The target was an LTD domain-containing protein with this sequence: MRIEIRSVHHRGKHGKEYVSLKANADCDAGAYILADSTCRSDGEITGSLRRTFWLPSKRIAKGDYIHVYTSGGANTSFTNRSRTSTHIVYWGLPDAIWKDDSSCAVLFDIGAWQYCPVQMPSLGAPLLT

The starting binder was a nanobody, numbered sequentially along its chain: QVQLVESGGGLVQAGGSLRLSCAASGISIRFSVMAWYRQDPGKQRALVARIFPDGSIKYDDSVKGRFTISRDNAKNTVHLQMNSLKPEDTAVYYCNAWSPQTDEDYWGQGTQVTVSS

Co-folded model of the target and the binder:
């Protein structure tokens, strides 16, 4: 993994709570999914993934931070005190989620993915060019 | 260097209206969580209304339907329209901004609202 979870800040405070991620190498944030789950004191993940957030595709330099807010807003970035970038991204959830002491943030590095549209084709649809 | 300056407070009769304004400088309210708090003597500040960067809003239950928070990103100002005022709305009202860039809360000096019966 090129991105690590650092900490959860302001947990339970809607609009302020965020997960701090740090890049240890140049990467694309879009290669990662952050999820909300439950873990035991030994670190075993015991619940289903409750909520998932596929991070938006963005170039991230080594030493940059990504702050994932659970609330909504417009994505932005700024230069931090270490002279790297902090990227602000928004999950867009209606309320804070990091409330329970057993809650865990889980980060996945996506190796590959596929999709299948579920929509039925329209009869006589034109070919795409 | 961040400043929040409240205005529009004063004395009003019960059932009347006031419009509070908060002019921000040194930060962009576009990316901030903006709020109005009230403080009664000897008590902690209590949330009245909050507006998030995405435009979503939360109100304290006691003011729902009577107060409206709004913002003007172009003028960098936040407003609280206070209608159907009651004597229990009497308090000092504070503008608050929370910035994700600095991870800090900023406060105005407060404006007195007094509702007479």
């Amino acid at each position: 993994m090129r991105i690590e979870i650092r900490s959860v800040h302001h947990r339970g405070k809607h609009g302020k709570e965020y997960v701090s991620l740090k890049a240890n190498a140049d990467c694309d944030a879009g290669a990662y999914i952050l999820a909300d789950s439950t873990c035991r004191s030994d670190g075993e993940i015991t619940g289903s993934l409750r909520r998932t957030f596929w991070l938006p595709s963005k170039r991230i330099a080594k030493g940059d931070y990504i702050h994932v807010y659970t609330s909504g807003g417009a994505n932005t970035s700024f230069t931090n005190r270490s002279r790297t970038s902090t990227h602000i991204v928004y999950w867009g959830l209606p309320d804070a989620i990091w409330k329970d002491d057993s809650s865990c943030a889980v980060l996945f590095d996506i190796g590959a993915w596929q999709y299948c549209p579920v929509q039925m084709p329209s009869l006589g649809a034109p070919l795409l060019t | 260097q961040v400043q929040l300056v409240e205005s529009g407070g004063g004395l009003v009769q019960a059932g009347g209206s006031l419009r509070l304004s908060c002019a921000a400088s040194g930060i962009s309210i576009r990316f901030s969580v903006m709020a109005w708090y009230r403080q009664d003597p000897g008590k902690q500040r209590a949330l009245v209304a909050r507006i998030f960067p995405d435009g979503s809003i939360k109100y304290d239950d006691s003011v729902k339907g009577r107060f409206t928070i709004s913002r003007d990103n172009a003028k960098n100002t936040v407003h609280l329209q206070m209608n159907s005022l009651k004597p229990e709305d009497t308090a000092v009202y504070y503008c608050n901004a929370w910035s994700p860039q600095t991870d800090e809360d900023y406060w105005g000096q407060g404006t007195q609202v007094t509702v007479s019966s």

Every structure and outcome described here came from computational prediction, and none was confirmed by experiment.

The first mutant, W98A, was predicted to bind more loosely than the starting design, which served as the baseline. In that design, W98 in the binder's CDR3 lay against target residues K16 and Y69. A broad aromatic ring suits such neighbours, since it can cover both the hydrocarbon stem of a lysine and part of a tyrosine ring. Alanine left only a methyl group, and the mutant could not be placed on the target with confidence. Lost packing was a plausible cause, and the tryptophan stayed.

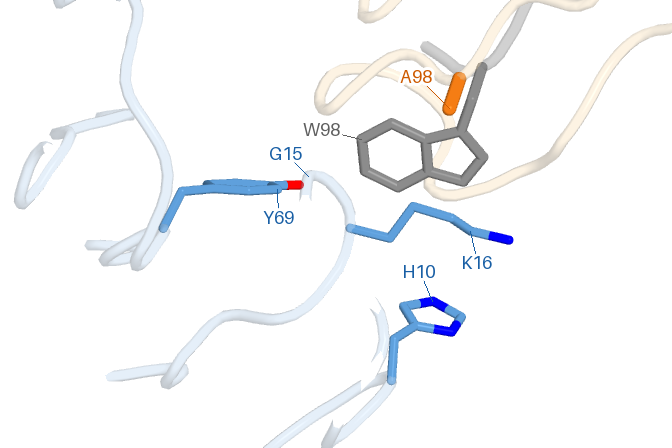
W98A is shown with the old binder side chain in gray, the new one in orange, and target residues H10, G15, K16 and Y69 in blue. The close-ups each come from a single predicted structure, whose polar contacts are dashed; the text counts only contacts that most of the models share.

The W98N variant of the binder lost predicted affinity. Asparagine is larger than alanine and can form hydrogen bonds, but its short polar side chain offers little of the flat surface that tryptophan had presented to target K16 and Y69. Again no reliable binding arrangement emerged. Taken together, the two substitutions suggested that this position needed bulk or aromatic character, and the baseline was unchanged.

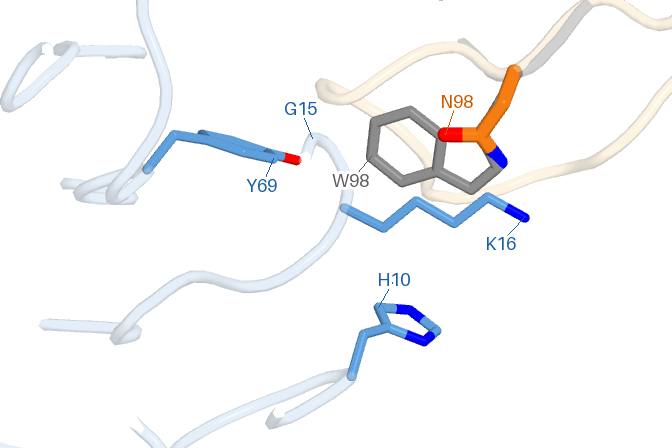
W98N is laid onto the earlier design's pose, beside target residues H10, G15, K16 and Y69.

In the F31L/E104R mutant, the binder's modelled hold on the target was stronger. F31 in CDR1 had rested against target T76, whereas the smaller leucine only grazed T76 and Y90. Position 104 in CDR3 switched from negative to positive charge, but neither side chain made a consistent contact with the target. Elsewhere, binder P100 picked up packing against target I88. The binder may have settled a little differently, but the contacts gave no clear explanation, and neither substitution was tested alone. Both were carried into the new baseline.

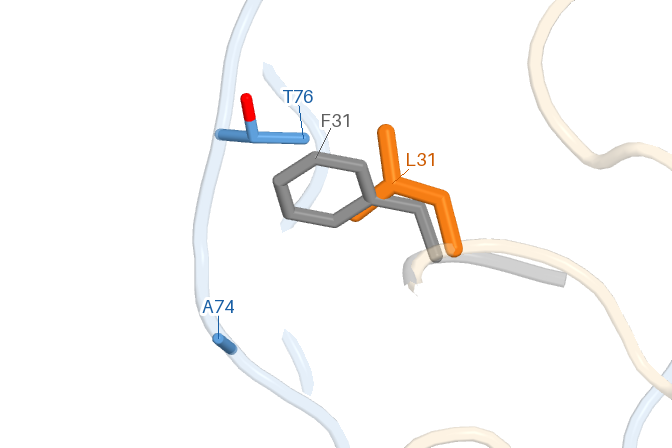
F31L is shown with target residues A74 and T76.

For D103A, predicted binding moved in neither direction. In the baseline, this CDR3 aspartate hydrogen-bonded to target H10 and sat against both H10 and Y18. Alanine kept the contact with Y18 and gave up those with H10. The hydrogen bond therefore seemed to bring little net benefit, perhaps because a carboxylate must give up favorable interactions with water to form one. With nothing gained, D103 was retained.

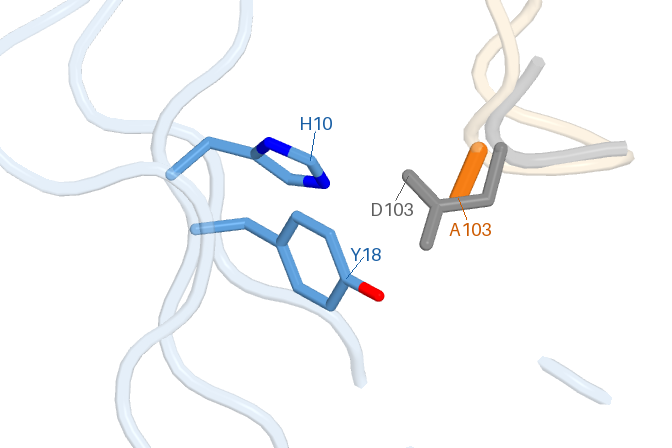
D103A is shown with target residues H10 and Y18.

The D54T mutant was expected to bind far more loosely than the baseline. D54 in CDR2 had nestled against G72 in a target loop, and with threonine there the complex had no dependable pose. A glycine leaves the target's backbone exposed, so a partner can approach closely and its shape matters. Threonine both removes the negative charge and branches near its own backbone, and either change could have spoiled the fit. The substitution was dropped.

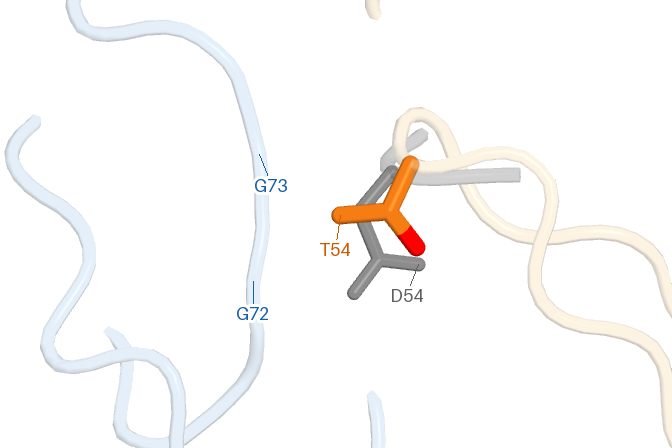
D54T is shown with target residues G72 and G73.

The F52P variant suffered a large loss of computed affinity. The ring of F52, also in CDR2, had covered H14 and G15 in another target loop. Proline removed that aromatic surface and put a backbone constraint directly before the binder's existing P53. The mutant's placement was too uncertain to read contacts from, so lost packing and a distorted CDR2 both remained possible causes. The baseline stood.

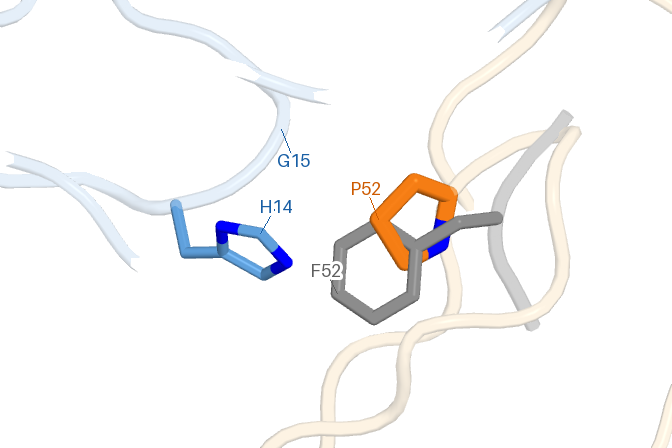
F52P is shown with target residues H14 and G15.

With F52Y, the binder's predicted grip on the target was firmer. Tyrosine lay against target H14 and G15 just as phenylalanine had, preserving a flat ring next to a histidine and an exposed stretch of backbone. Its added hydroxyl may have suited these fairly polar surroundings, but no new hydrogen bond appeared, so the contacts alone did not account for the gain. F52Y joined F31L/E104R in the baseline.

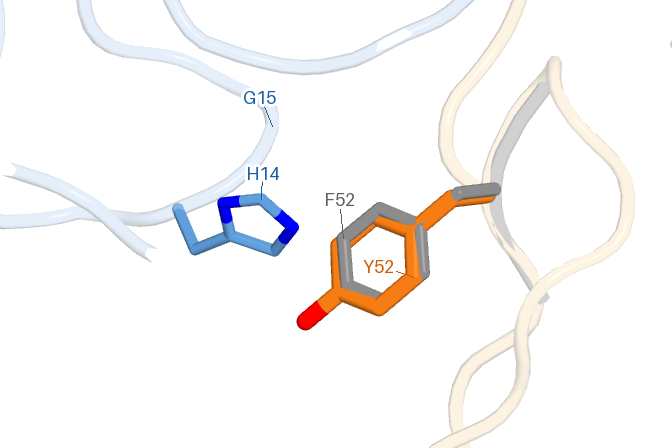
F52Y is shown with target residues H14 and G15.

For Y52F/W98F, computed binding stayed about level. The restored phenylalanine at binder position 52 still met target H14 and G15. In CDR3, W98 had only target K16 as a steady partner in this baseline, and F98 kept that contact. Because Y52F undid an earlier gain, W98F may have made up the difference, although it was not tested alone. A smaller aromatic ring at 98 at least appeared tolerable where alanine and asparagine had not been. Neither substitution was kept.

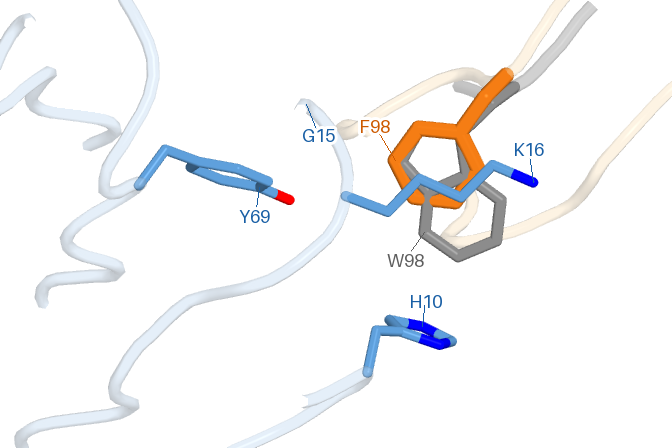
W98F is shown with target residues H10, G15, K16 and Y69.

The D54E/P100L mutant came out far looser than the baseline in the predictions. Beforehand, binder D54 had touched target G72, while P100 in CDR3 had been tucked against target Y69 and I88. Glutamate kept the charge at 54 but extended it by a methylene group, and leucine replaced a compact ring with a longer, more flexible side chain. No trustworthy pose remained to inspect, and this mutant could not show how the loss was divided between the two sites. The pair was discarded.

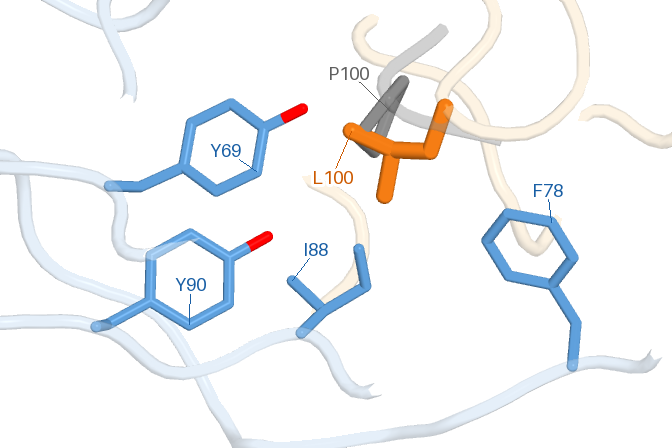
P100L is shown with target residues Y69, F78, I88 and Y90.

The P53G variant gave up modelled affinity. P53 in CDR2 had only brushed target G72, G73 and Y90, and glycine made similarly faint contact with G72, G73 and A74. Such marginal contacts explained little. A reasonable inference was that proline helped hold the loop in shape between Y52 and D54, both of which touched the target, while glycine allowed it too much freedom. The proline stayed.

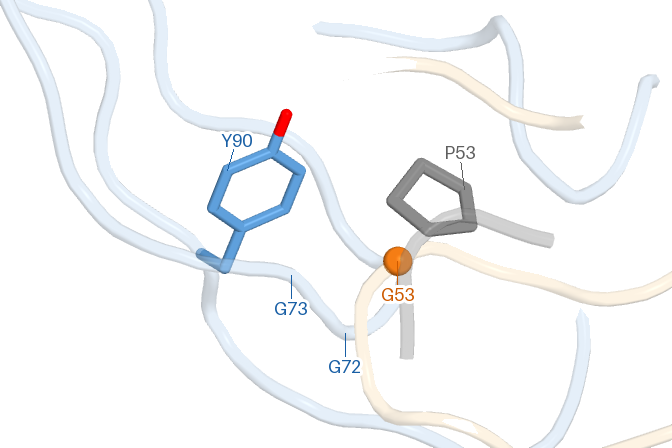
P53G is shown with target residues G72, G73 and Y90.

With P100L alone, the binder's computed hold on the target was much weaker. Proline had fitted against the aromatic and aliphatic side chains of target Y69 and I88, whereas the leucine mutant could not be positioned reliably. Leucine is hydrophobic too, so the site probably depended on proline's compact shape or on the bend it imposed on CDR3. This substitution was enough to cause a large loss without D54E, which left the effect of D54E itself unresolved. P100 was retained.

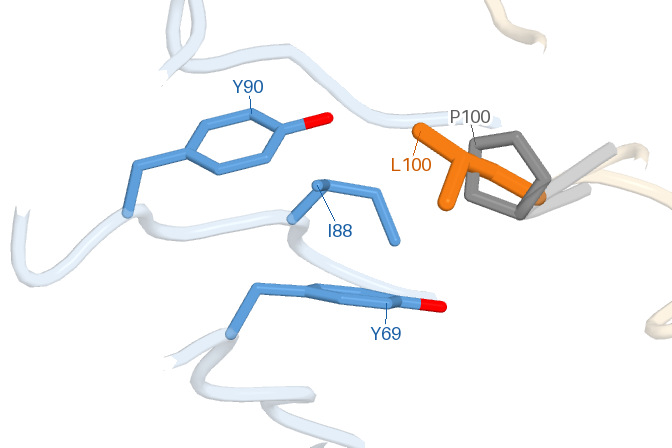
P100L is shown with target residues Y69, I88 and Y90.

For W98Y, the direction of predicted binding was upward. Where the baseline tryptophan had leaned only on target K16, tyrosine packed against both K16 and Y69 and formed a hydrogen bond to Y69. Binder P100 lost its contact with target I88, but the overall trade was favorable. Tyrosine seemed to supply the ring that alanine and asparagine had lacked, together with a polar group that this part of the target could use. W98Y became part of the baseline.

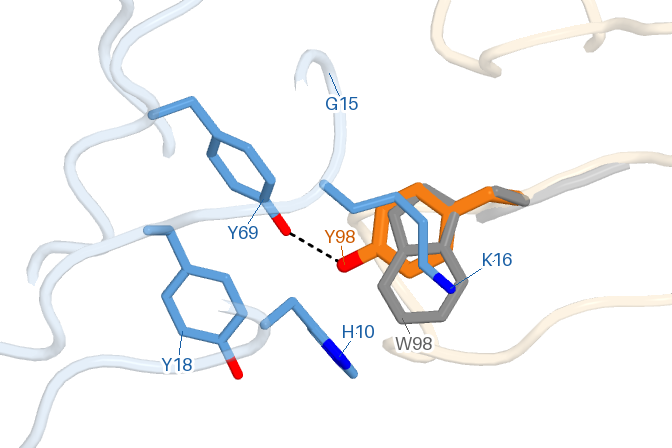
W98Y is shown with target residues H10, G15, K16, Y18 and Y69.

The P53T/Y98F mutant was predicted to bind less tightly than the baseline. F98 lay against target H10, K16 and Y69, but without a hydroxyl it lost the hydrogen bond to Y69. In CDR2, T53 replaced proline's light contacts with a hydrogen bond to the backbone of target A74.

Other binder residues shifted as well. Y52 gained a hydrogen bond to target H14 and contact with S71, and D54 exchanged its packing against target G72 for a hydrogen bond to the backbone of G73. In CDR1, L31 and V33 lost their packing against target T76 and G15, respectively. The new hydrogen bonds apparently did not repay what was lost, though the cost could not be assigned to either substitution. Neither was carried forward.

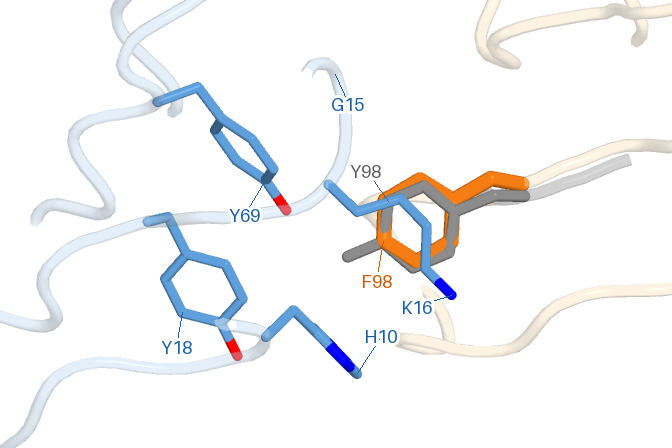
Y98F is shown with target residues H10, G15, K16, Y18 and Y69.

The D103E variant lost a great deal of predicted affinity. In this baseline, binder D103 hydrogen-bonded to target H10 and Y18 and also packed against Y18. Glutamate kept the interactions with Y18 but lost the bond to H10. That alone was a poor explanation, since alanine had lost the same bond without penalty in an earlier baseline. More likely, the longer side chain put bulk or charge where it was hard to accommodate, although the contacts did not show this directly. Aspartate stayed.

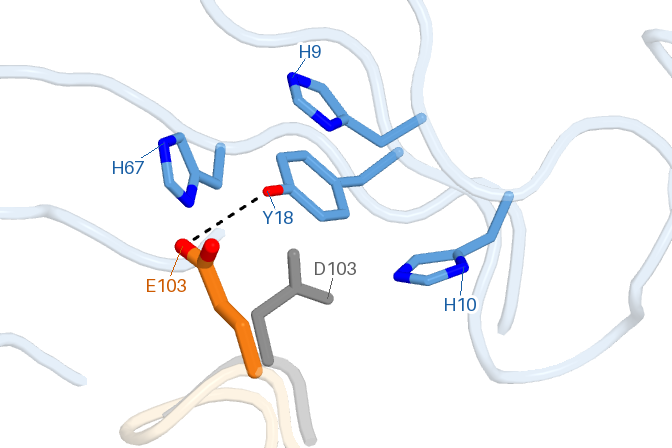
D103E is shown with target residues H9, H10, Y18 and H67.

In the R30F/D105Q mutant, the binder's expected hold on the target was far weaker. R30 in CDR1 had only skimmed target A74, while D105 in CDR3 had formed a salt bridge with target K16. Neutral glutamine cannot preserve that charge pairing, and phenylalanine put a hydrophobic ring where a charged side chain had been. Losing the salt bridge was a plausible cause, but with no convincing pose and no single mutants, R30F could not be ruled out. Both substitutions were rejected.

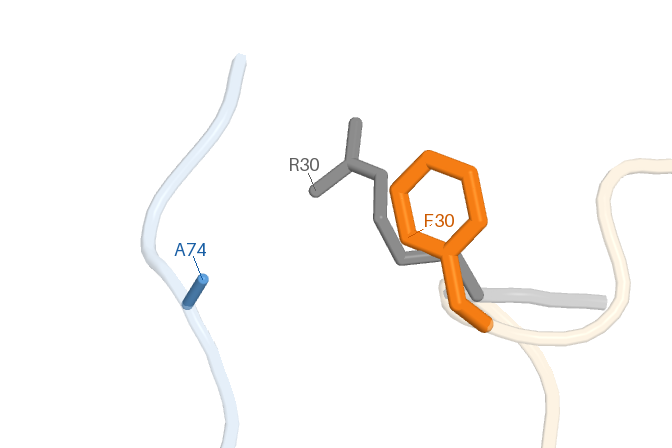
R30F is laid onto the earlier design's pose, beside target residue A74.

The best design overall was F31L/F52Y/W98Y/E104R, with this sequence: QVQLVESGGGLVQAGGSLRLSCAASGISIRLSVMAWYRQDPGKQRALVARIYPDGSIKYDDSVKGRFTISRDNAKNTVHLQMNSLKPEDTAVYYCNAYSPQTDRDYWGQGTQVTVSS

It was predicted to bind far better than the starting nanobody, and its interface was modelled with moderate confidence.

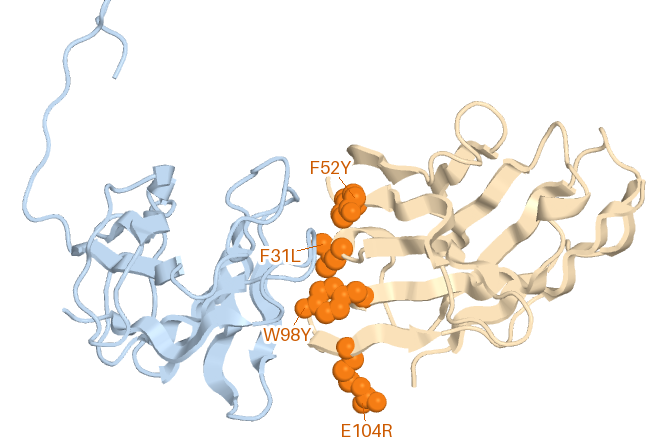
The whole final complex is shown with the target in pale blue, the binder in pale orange, and the side chains that differ from the start as orange spheres.

For this target, the predictions favored an interface carried mainly by CDR2 and CDR3, with an aromatic residue in each. Tyrosine did best at binder position 52, over target H14 and G15, and at 98, where it packed against target K16 and Y69 and hydrogen-bonded to Y69. Around those rings, the favored binder residues were compact: proline at 53, aspartate at 54 against target G72, and proline at 100 against target Y69. Position 103, beside target H10 and Y18, accepted a short side chain, either aspartate or alanine.

The best design also kept the salt bridge from binder D105 to target K16, along with the packing of binder L31, V33 and Q101 against target T76, G15 and F78, respectively. None of these positions was tested individually, and L31 was supported only in combination with R104. The predictions argued against small nonaromatic residues at 98, proline at 52, glycine at 53, threonine at 54, leucine at 100 and glutamate at 103. They favored refining the aromatic contacts while preserving the loop prolines and keeping the acidic side chains at the interface short.